Nanobody mutants against an I42 family protease inhibitor

The target was a protease inhibitor I42 family protein from Micrococcaceae, possibly just one domain of it. Its site combined several strands, neighboring loops and a short helical stretch. The binder was a 114-residue nanobody, numbered sequentially along its chain, as was the target. All structures and binding effects here are presumably reasonable estimates from computation, and none was measured.

Target sequence: MINVVAGEMFTVDFRATPSTGYQWSVTGIPDAVELVENRFVPDGPAADPAPRAGAGGTHTFTFLANHNGRIVLHFELKRVWEETGIDHRDVAVTIG

Starting nanobody: QVQLQESGGGLVQAGGSLRLSCAASGSFSSSNAVGWYRQAPGKQREFVAISNRKNTFYAGSVKGRFTISRDNAKNTVYLQMNSLEPEDTAVYYCNVYEERDFYWGQGTQVTVSA

The predicted pose of the binder on its target:
């Protein structure tokens, strides 16, 4: 459960391993929020290593809350051409 | 924390077969996805196969030749590789999706000679 005020930003974070081909995505974003950024930050020190094959990190979705209300964001972990994912997460958000 | 160890790699002539095994420490949940990836020298790691309770998917280049399976009683994942080609030469990694993250094995080398 995320509680925010209209006009605020909030984030939803996931573990991600891009070399697997599996990506988190959000579907059916309600009018009450707007996705303003999604970004992957690899694990490890910023100083150097390019992620090794198999390396993971954190995928962060950043939303702007536009309108008061209660919504659910639906996330799915899947590869592009697969019909179904291997995981899902629903995130309830209360704005106001 | 799942620890994974591959075995069964080696040198084989084109047209031959190998069976890779991946032993896991601890139990998997039955909803886990288990899979195989490979990495040839100078290339990115690529998808080979993945399986969960509902579905099994293969890369197009291996479909019909490779079969993923698992033995839950032994916490072991297999990759049966038939009709091997020199282009299948790579380090093969098993992985498991558990508790919303991926865990990788150390890899086993497969070399297919012409």

Mutations always refer to the binder, and each mutant was made from the running best and compared with it.

Ile50Asp replaced a CDR2 residue that rested against target Tyr22. Introduced into this binder, it was a predicted improvement for binding and became the running best. Asp50 formed a salt bridge with target Arg79, while binder Asn52 gained hydrogen bonds to target Tyr22 and Glu82. Pairing the charges probably outweighed the contacts lost by binder Tyr37, Phe47 and Phe102.

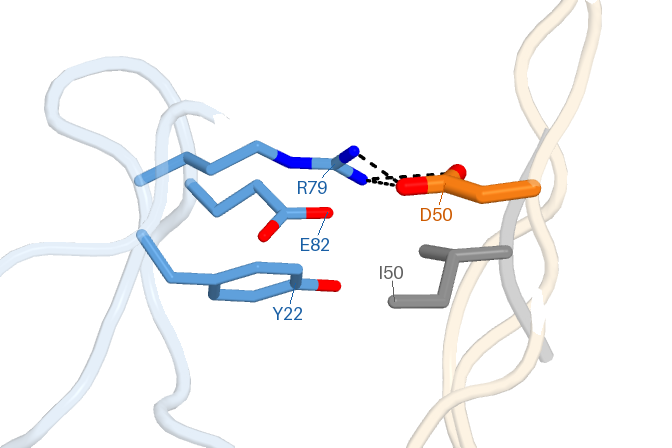
Ile50Asp beside target Tyr22, Arg79 and Glu82, with the old side chain gray, the new one orange and target residues blue. Throughout, dashed lines are the polar contacts of just the one model drawn; some don't hold up in repeat predictions, and the text doesn't count them.

Ser31Arg changed a CDR1 residue with no steady contact, and Phe57Ile changed a CDR2 ring lying against target Trp81 and Glu82. The variant was predicted to bind about as strongly as the running best and was not kept. Arg31 only grazed target Ile86, and Ile57 stayed against Trp81, suggesting that a smaller hydrophobic side chain could serve there.

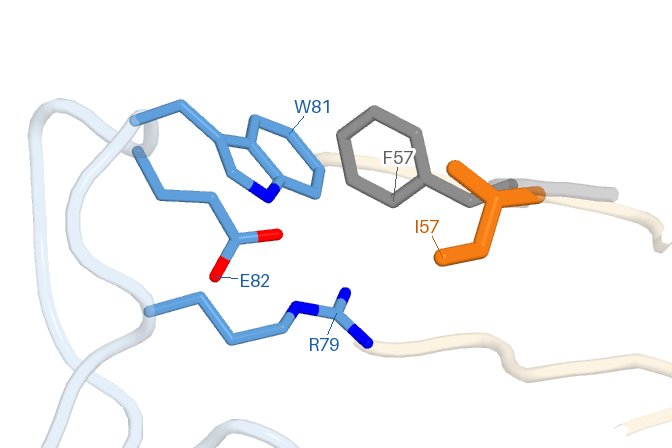
Phe57Ile near target Arg79, Trp81 and Glu82.

Arg100Ile removed a CDR3 salt bridge to target Asp87. The computed consequence for complex formation was a large loss. The binder could no longer be placed reliably, plausibly because isoleucine offers the carboxylate neither charge nor hydrogen bonds.

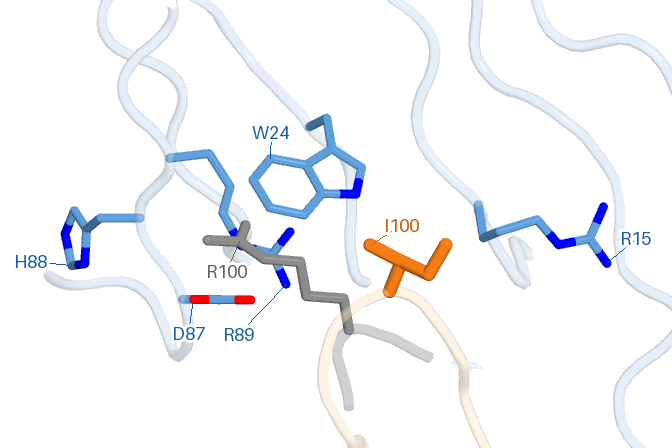
Arg100Ile among target Trp24, Asp87, His88 and Arg89.

Lys54Tyr altered a CDR2 residue that brushed target Thr84, and came with Phe57Ile, at the ring against target Trp81 and Glu82. Relative to the running best, the pair made the modelled interaction stronger, and both were carried forward. Tyr54 lay against Thr84, Ile57 met target Arg79 and Trp81, and binder Asp50 gained a hydrogen bond to target Tyr22. The tyrosine ring may have covered Thr84 better than a flexible lysine, but neither mutation was tested alone.

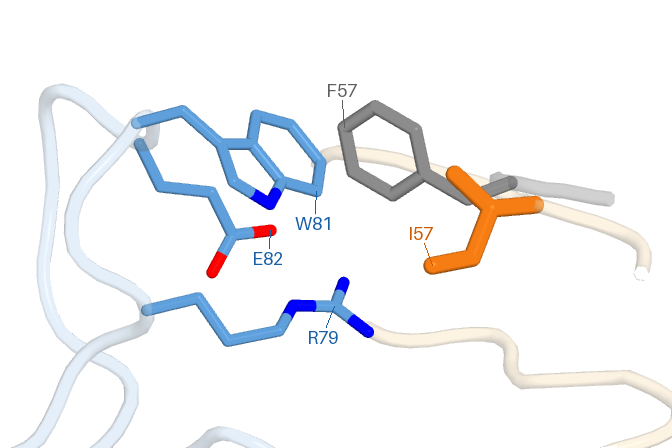
Phe57Ile with target Arg79, Trp81 and Glu82.

Asn55Trp replaced a CDR2 residue that touched target Trp81 and hydrogen-bonded to target Glu82. With it, predicted affinity fell sharply. Trp55 still bonded to Glu82 and also reached target Thr84, but binder Asn32 and Ala33 lost their holds on target Ile86 and Tyr22, respectively. The bulky ring may have shifted the neighboring loop.

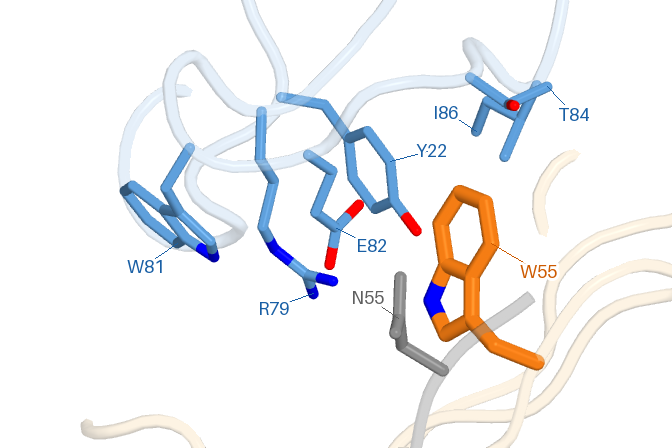
Asn55Trp near target Trp81, Glu82 and Thr84.

Asn55Gly removed that same side chain from target Trp81 and Glu82. It was a predicted setback for binding. Gly55 made no steady contact, and a new hydrogen bond from binder Tyr54 to target Thr84 apparently did not make up the difference.

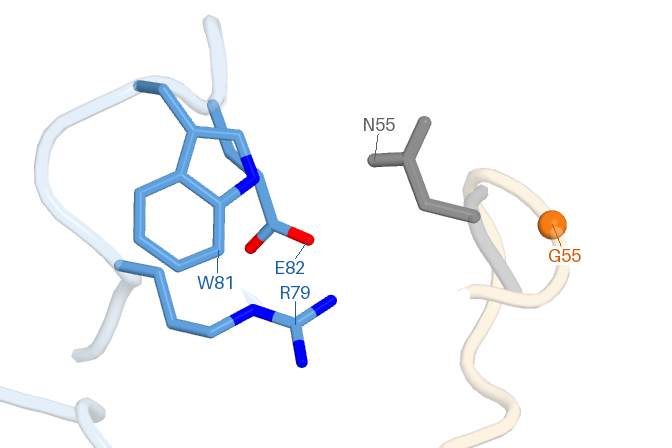
Asn55Gly beside target Arg79, Trp81 and Glu82.

Tyr97Met exchanged a CDR3 residue that lay against target Leu77, Ile86 and Asp87 and hydrogen-bonded to Asp87. The variant was expected to bind far less strongly than the running best. No dependable complex emerged. Methionine is hydrophobic but lacks the flat ring and hydroxyl that probably suited this partly nonpolar, partly charged patch.

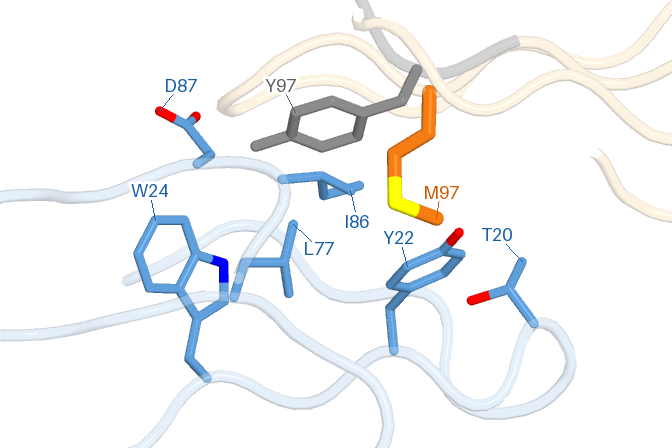
Tyr97Met laid onto the earlier design's pose, near target Leu77, Ile86 and Asp87.

Ala33Gly removed a CDR1 methyl group touching target Tyr22. The result was a large loss in predicted binding, with the binder's position left uncertain. Glycine may have both opened a gap and loosened the backbone.

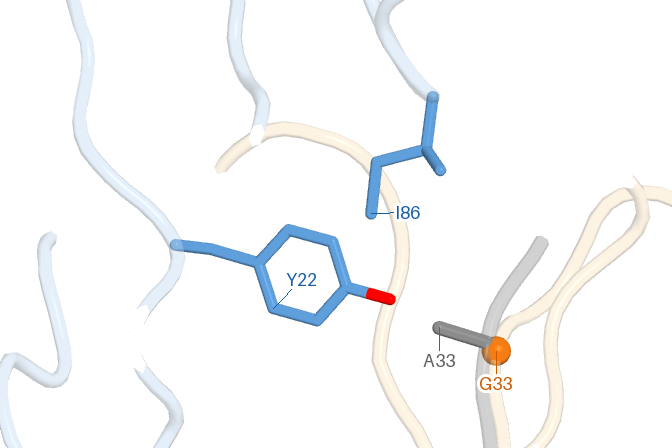
Ala33Gly laid onto the earlier design's pose, beside target Tyr22 and Ile86.

Asn52Val replaced a CDR2 residue that hydrogen-bonded to target Tyr22 and Glu82 and touched target Ile86, while Asn55Gly again removed the contacts with target Trp81 and Glu82. Together they strengthened the computed interaction and became the running best. Val52 kept the Ile86 contact, and Gly55 had no steady partner. Binder Ala33 moved from Tyr22 to Ile86, binder Asn32 let go of Ile86, and framework Tyr37 and Phe47 engaged target Arg79. Since Asn55Gly alone had been unfavorable, valine likely drove the gain, at least alongside Gly55, perhaps by giving Ile86 a nonpolar neighbor.

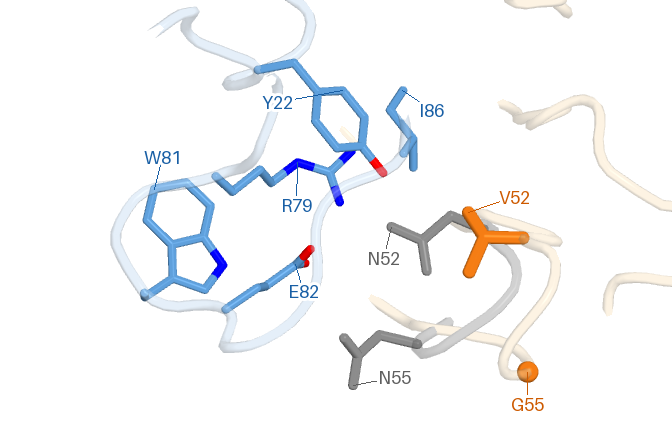
Asn52Val and Asn55Gly among target Tyr22, Trp81, Glu82 and Ile86.

Ala33Pro changed the residue now resting on target Ile86. Predicted affinity held about steady, and the mutation was not kept. Proline preserved the contact, as might be expected of a compact nonpolar residue, although binder Trp104 lost its hydrogen bond to the backbone of target Gly54.

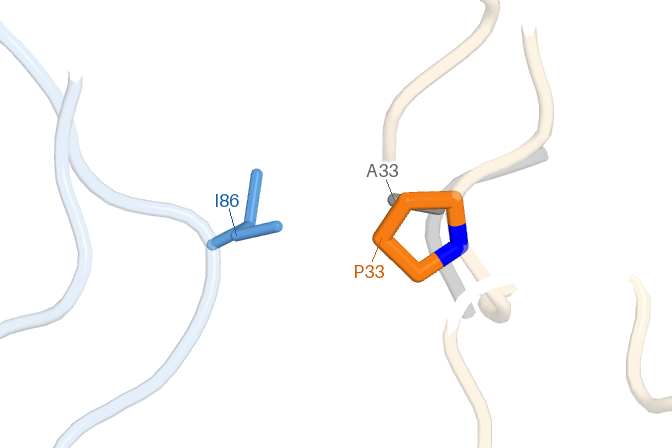
Ala33Pro beside target Ile86.

Arg100Asn and Phe102Gln both changed CDR3. Arg100 had paired with target Asp87, hydrogen-bonded to the backbone of target His88 and lain along target Arg89, while Phe102 covered target Thr17, Thr20 and Tyr22. The pair was a major predicted setback and gave no trustworthy arrangement. Losing either the charge or the ring could have been responsible.

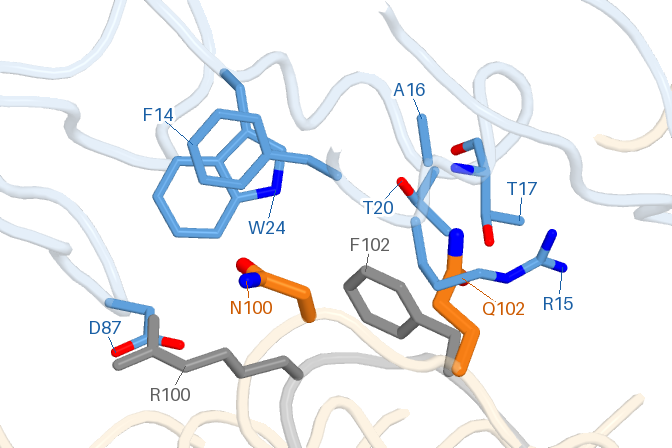
Arg100Asn and Phe102Gln laid onto the earlier design's pose, near target Thr17, Thr20 and Asp87.

Ala33Pro, at the contact with target Ile86, was combined with Val34Met, at a CDR1 position with no steady partner. The variant was modelled to bind about as well as the running best, which stayed unchanged. Pro33 again met Ile86, and Met34 stayed off the target, probably explaining why it added little.

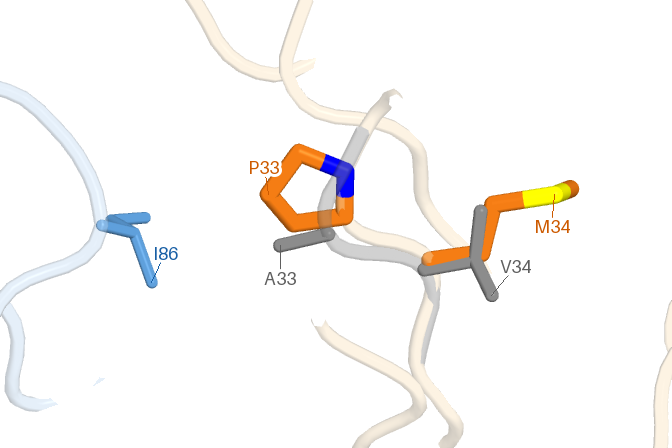
Ala33Pro and Val34Met, with target Ile86.

Asp50Asn neutralized the partner of target Arg79 and Tyr22, and Arg100Leu replaced the partner of target Asp87, His88 and Arg89. The computed consequence was a severe loss, with no binding mode clearly defined. Neither position could form its salt bridge any longer, a likely cause, though their shares could not be separated.

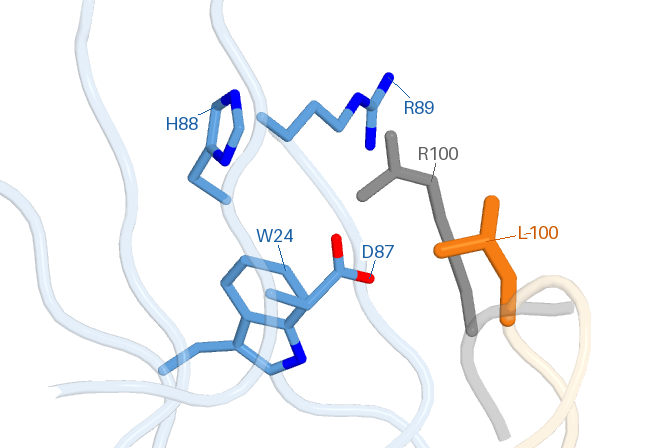
Arg100Leu laid onto the earlier design's pose, near target Trp24, Asp87, His88 and Arg89.

Ser31Arg was tried alone, at a position still lacking steady contact. It made the predicted interaction neither clearly stronger nor weaker and was left out. The arginine found no lasting partner either, so its charge presumably had little to act on.

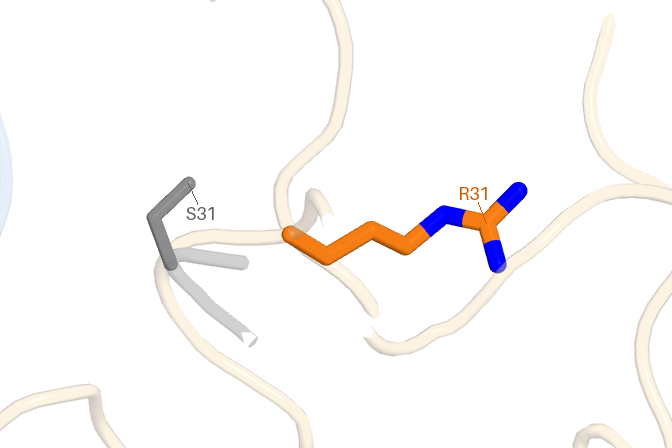
Ser31Arg with the old binder laid onto the new pose and no target residue close enough to draw.

Arg100Ser shortened the side chain reaching target Asp87, His88 and Arg89, and Phe102Ile replaced the ring over target Thr17, Thr20 and Tyr22. Expected affinity dropped steeply, and the complex could not be modelled with confidence. The missing arginine may have been enough to explain this, so the effect of Ile102 remained unknown.

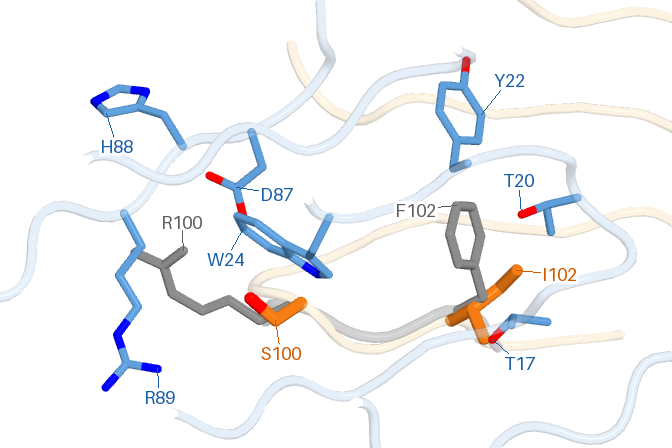
Arg100Ser and Phe102Ile laid onto the earlier design's pose, near target Thr17, Thr20, Tyr22 and Asp87.

Asp50Tyr replaced the carboxylate bound to target Tyr22 and Arg79, and Asn95Gln lengthened a CDR3 residue in faint contact with target Thr20. They were a large predicted setback, leaving the binder without a reliable placement. Tyrosine would forfeit the salt bridge and might crowd the site, though Gln95 could also have contributed.

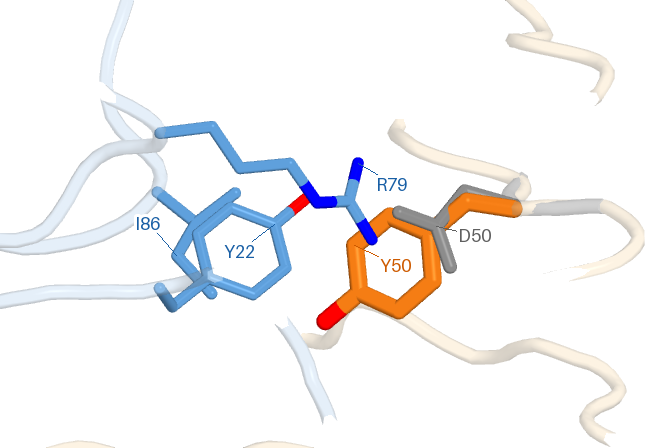
Asp50Tyr laid onto the earlier design's pose, near target Tyr22, Arg79 and Ile86.

Ala33Leu enlarged the residue against target Ile86, and Arg100Gln removed the charge facing target Asp87. The variant was predicted to bind less strongly than the running best. Leu33 reached both Ile86 and target Tyr22, while Gln100 only skimmed target Arg15, Asp87 and Arg89. The lost salt bridge was the likely cost, but the contacts did not settle why the decline was milder than with other Arg100 replacements.

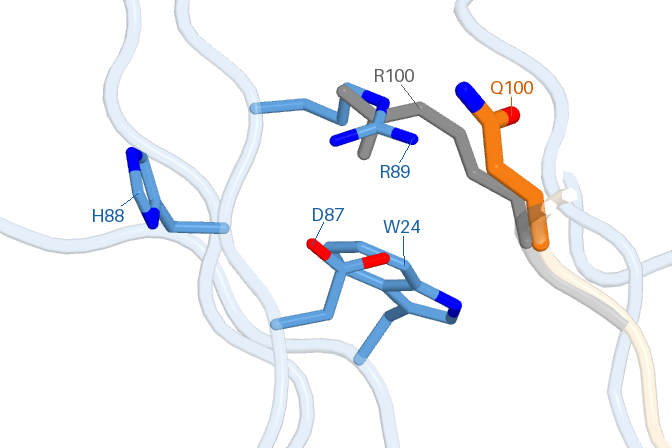
Arg100Gln near target Trp24, Asp87, His88 and Arg89.

Ala33Trp and Val52Met enlarged two residues that both touched target Ile86. The outcome was a heavy loss in computed binding, and no convincing complex formed. Together the larger side chains may have overfilled the space around Ile86.

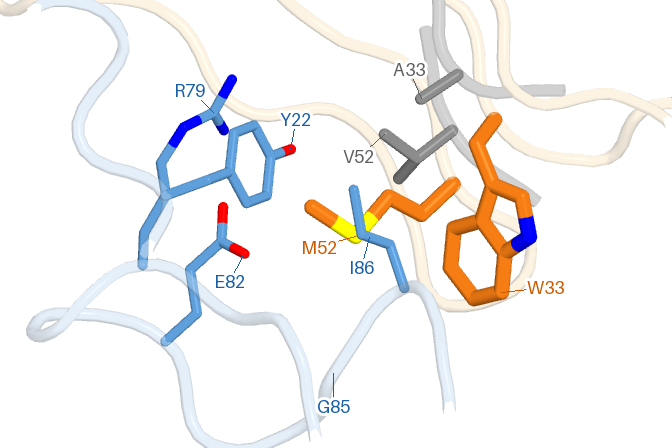
Ala33Trp and Val52Met laid onto the earlier design's pose, around target Tyr22, Gly85 and Ile86.

Asn95Asp put a charge at the light contact with target Thr20, and Arg100Leu replaced the residue holding target Asp87, His88 and Arg89. The pair made the modelled interaction far weaker. Asp95 still only brushed Thr20. Leu100 lay against target Trp24 and Arg89, but this apparently could not replace arginine's polar bonds, and the new acid may have added a cost of its own.

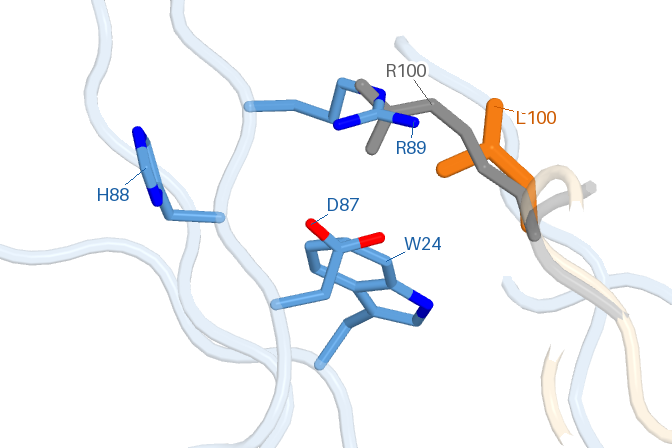
Arg100Leu with target Trp24, Asp87, His88 and Arg89.

The best design overall carried Ile50Asp, Asn52Val, Lys54Tyr, Asn55Gly and Phe57Ile, all in CDR2. It was predicted to bind far better than the starting nanobody, with moderate confidence in its interface.

Final nanobody: QVQLQESGGGLVQAGGSLRLSCAASGSFSSSNAVGWYRQAPGKQREFVADSVRYGTIYAGSVKGRFTISRDNAKNTVYLQMNSLEPEDTAVYYCNVYEERDFYWGQGTQVTVSA

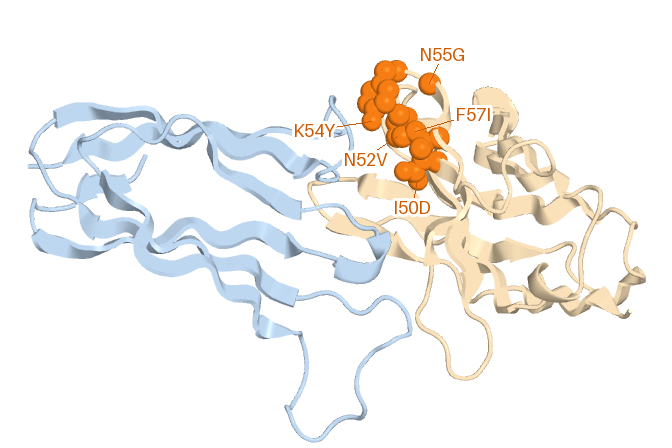
The whole final complex, with the target pale blue, the binder pale orange and side chains differing from the start as orange spheres.

The predictions favored a binder that met the target's charges: an acid at binder position 50 for target Arg79 and Tyr22, and arginine at 100 for target Asp87. They also favored tyrosine at 97, against target Leu77, Ile86 and Asp87, and compact nonpolar residues around Ile86, namely alanine or proline at 33 and valine at 52. Binder Tyr54 and Ile57 were favored as a pair along the target loop bearing Glu82 and Thr84. Binder Phe102 and Trp104 covered target Thr17 and Thr20, and binder Asp101 paired with target Arg15, though none was mutated alone.

The predictions argued against uncharged replacements for Arg100, methionine at 97, glycine at 33, tryptophan at 55, and enlarging 33 and 52 together. Mutants that gave up Asp50 also fared poorly, always alongside another mutation. Glycine at 55 was favored only with Val52, and the mutations at 31 and 34 offered no predicted gain.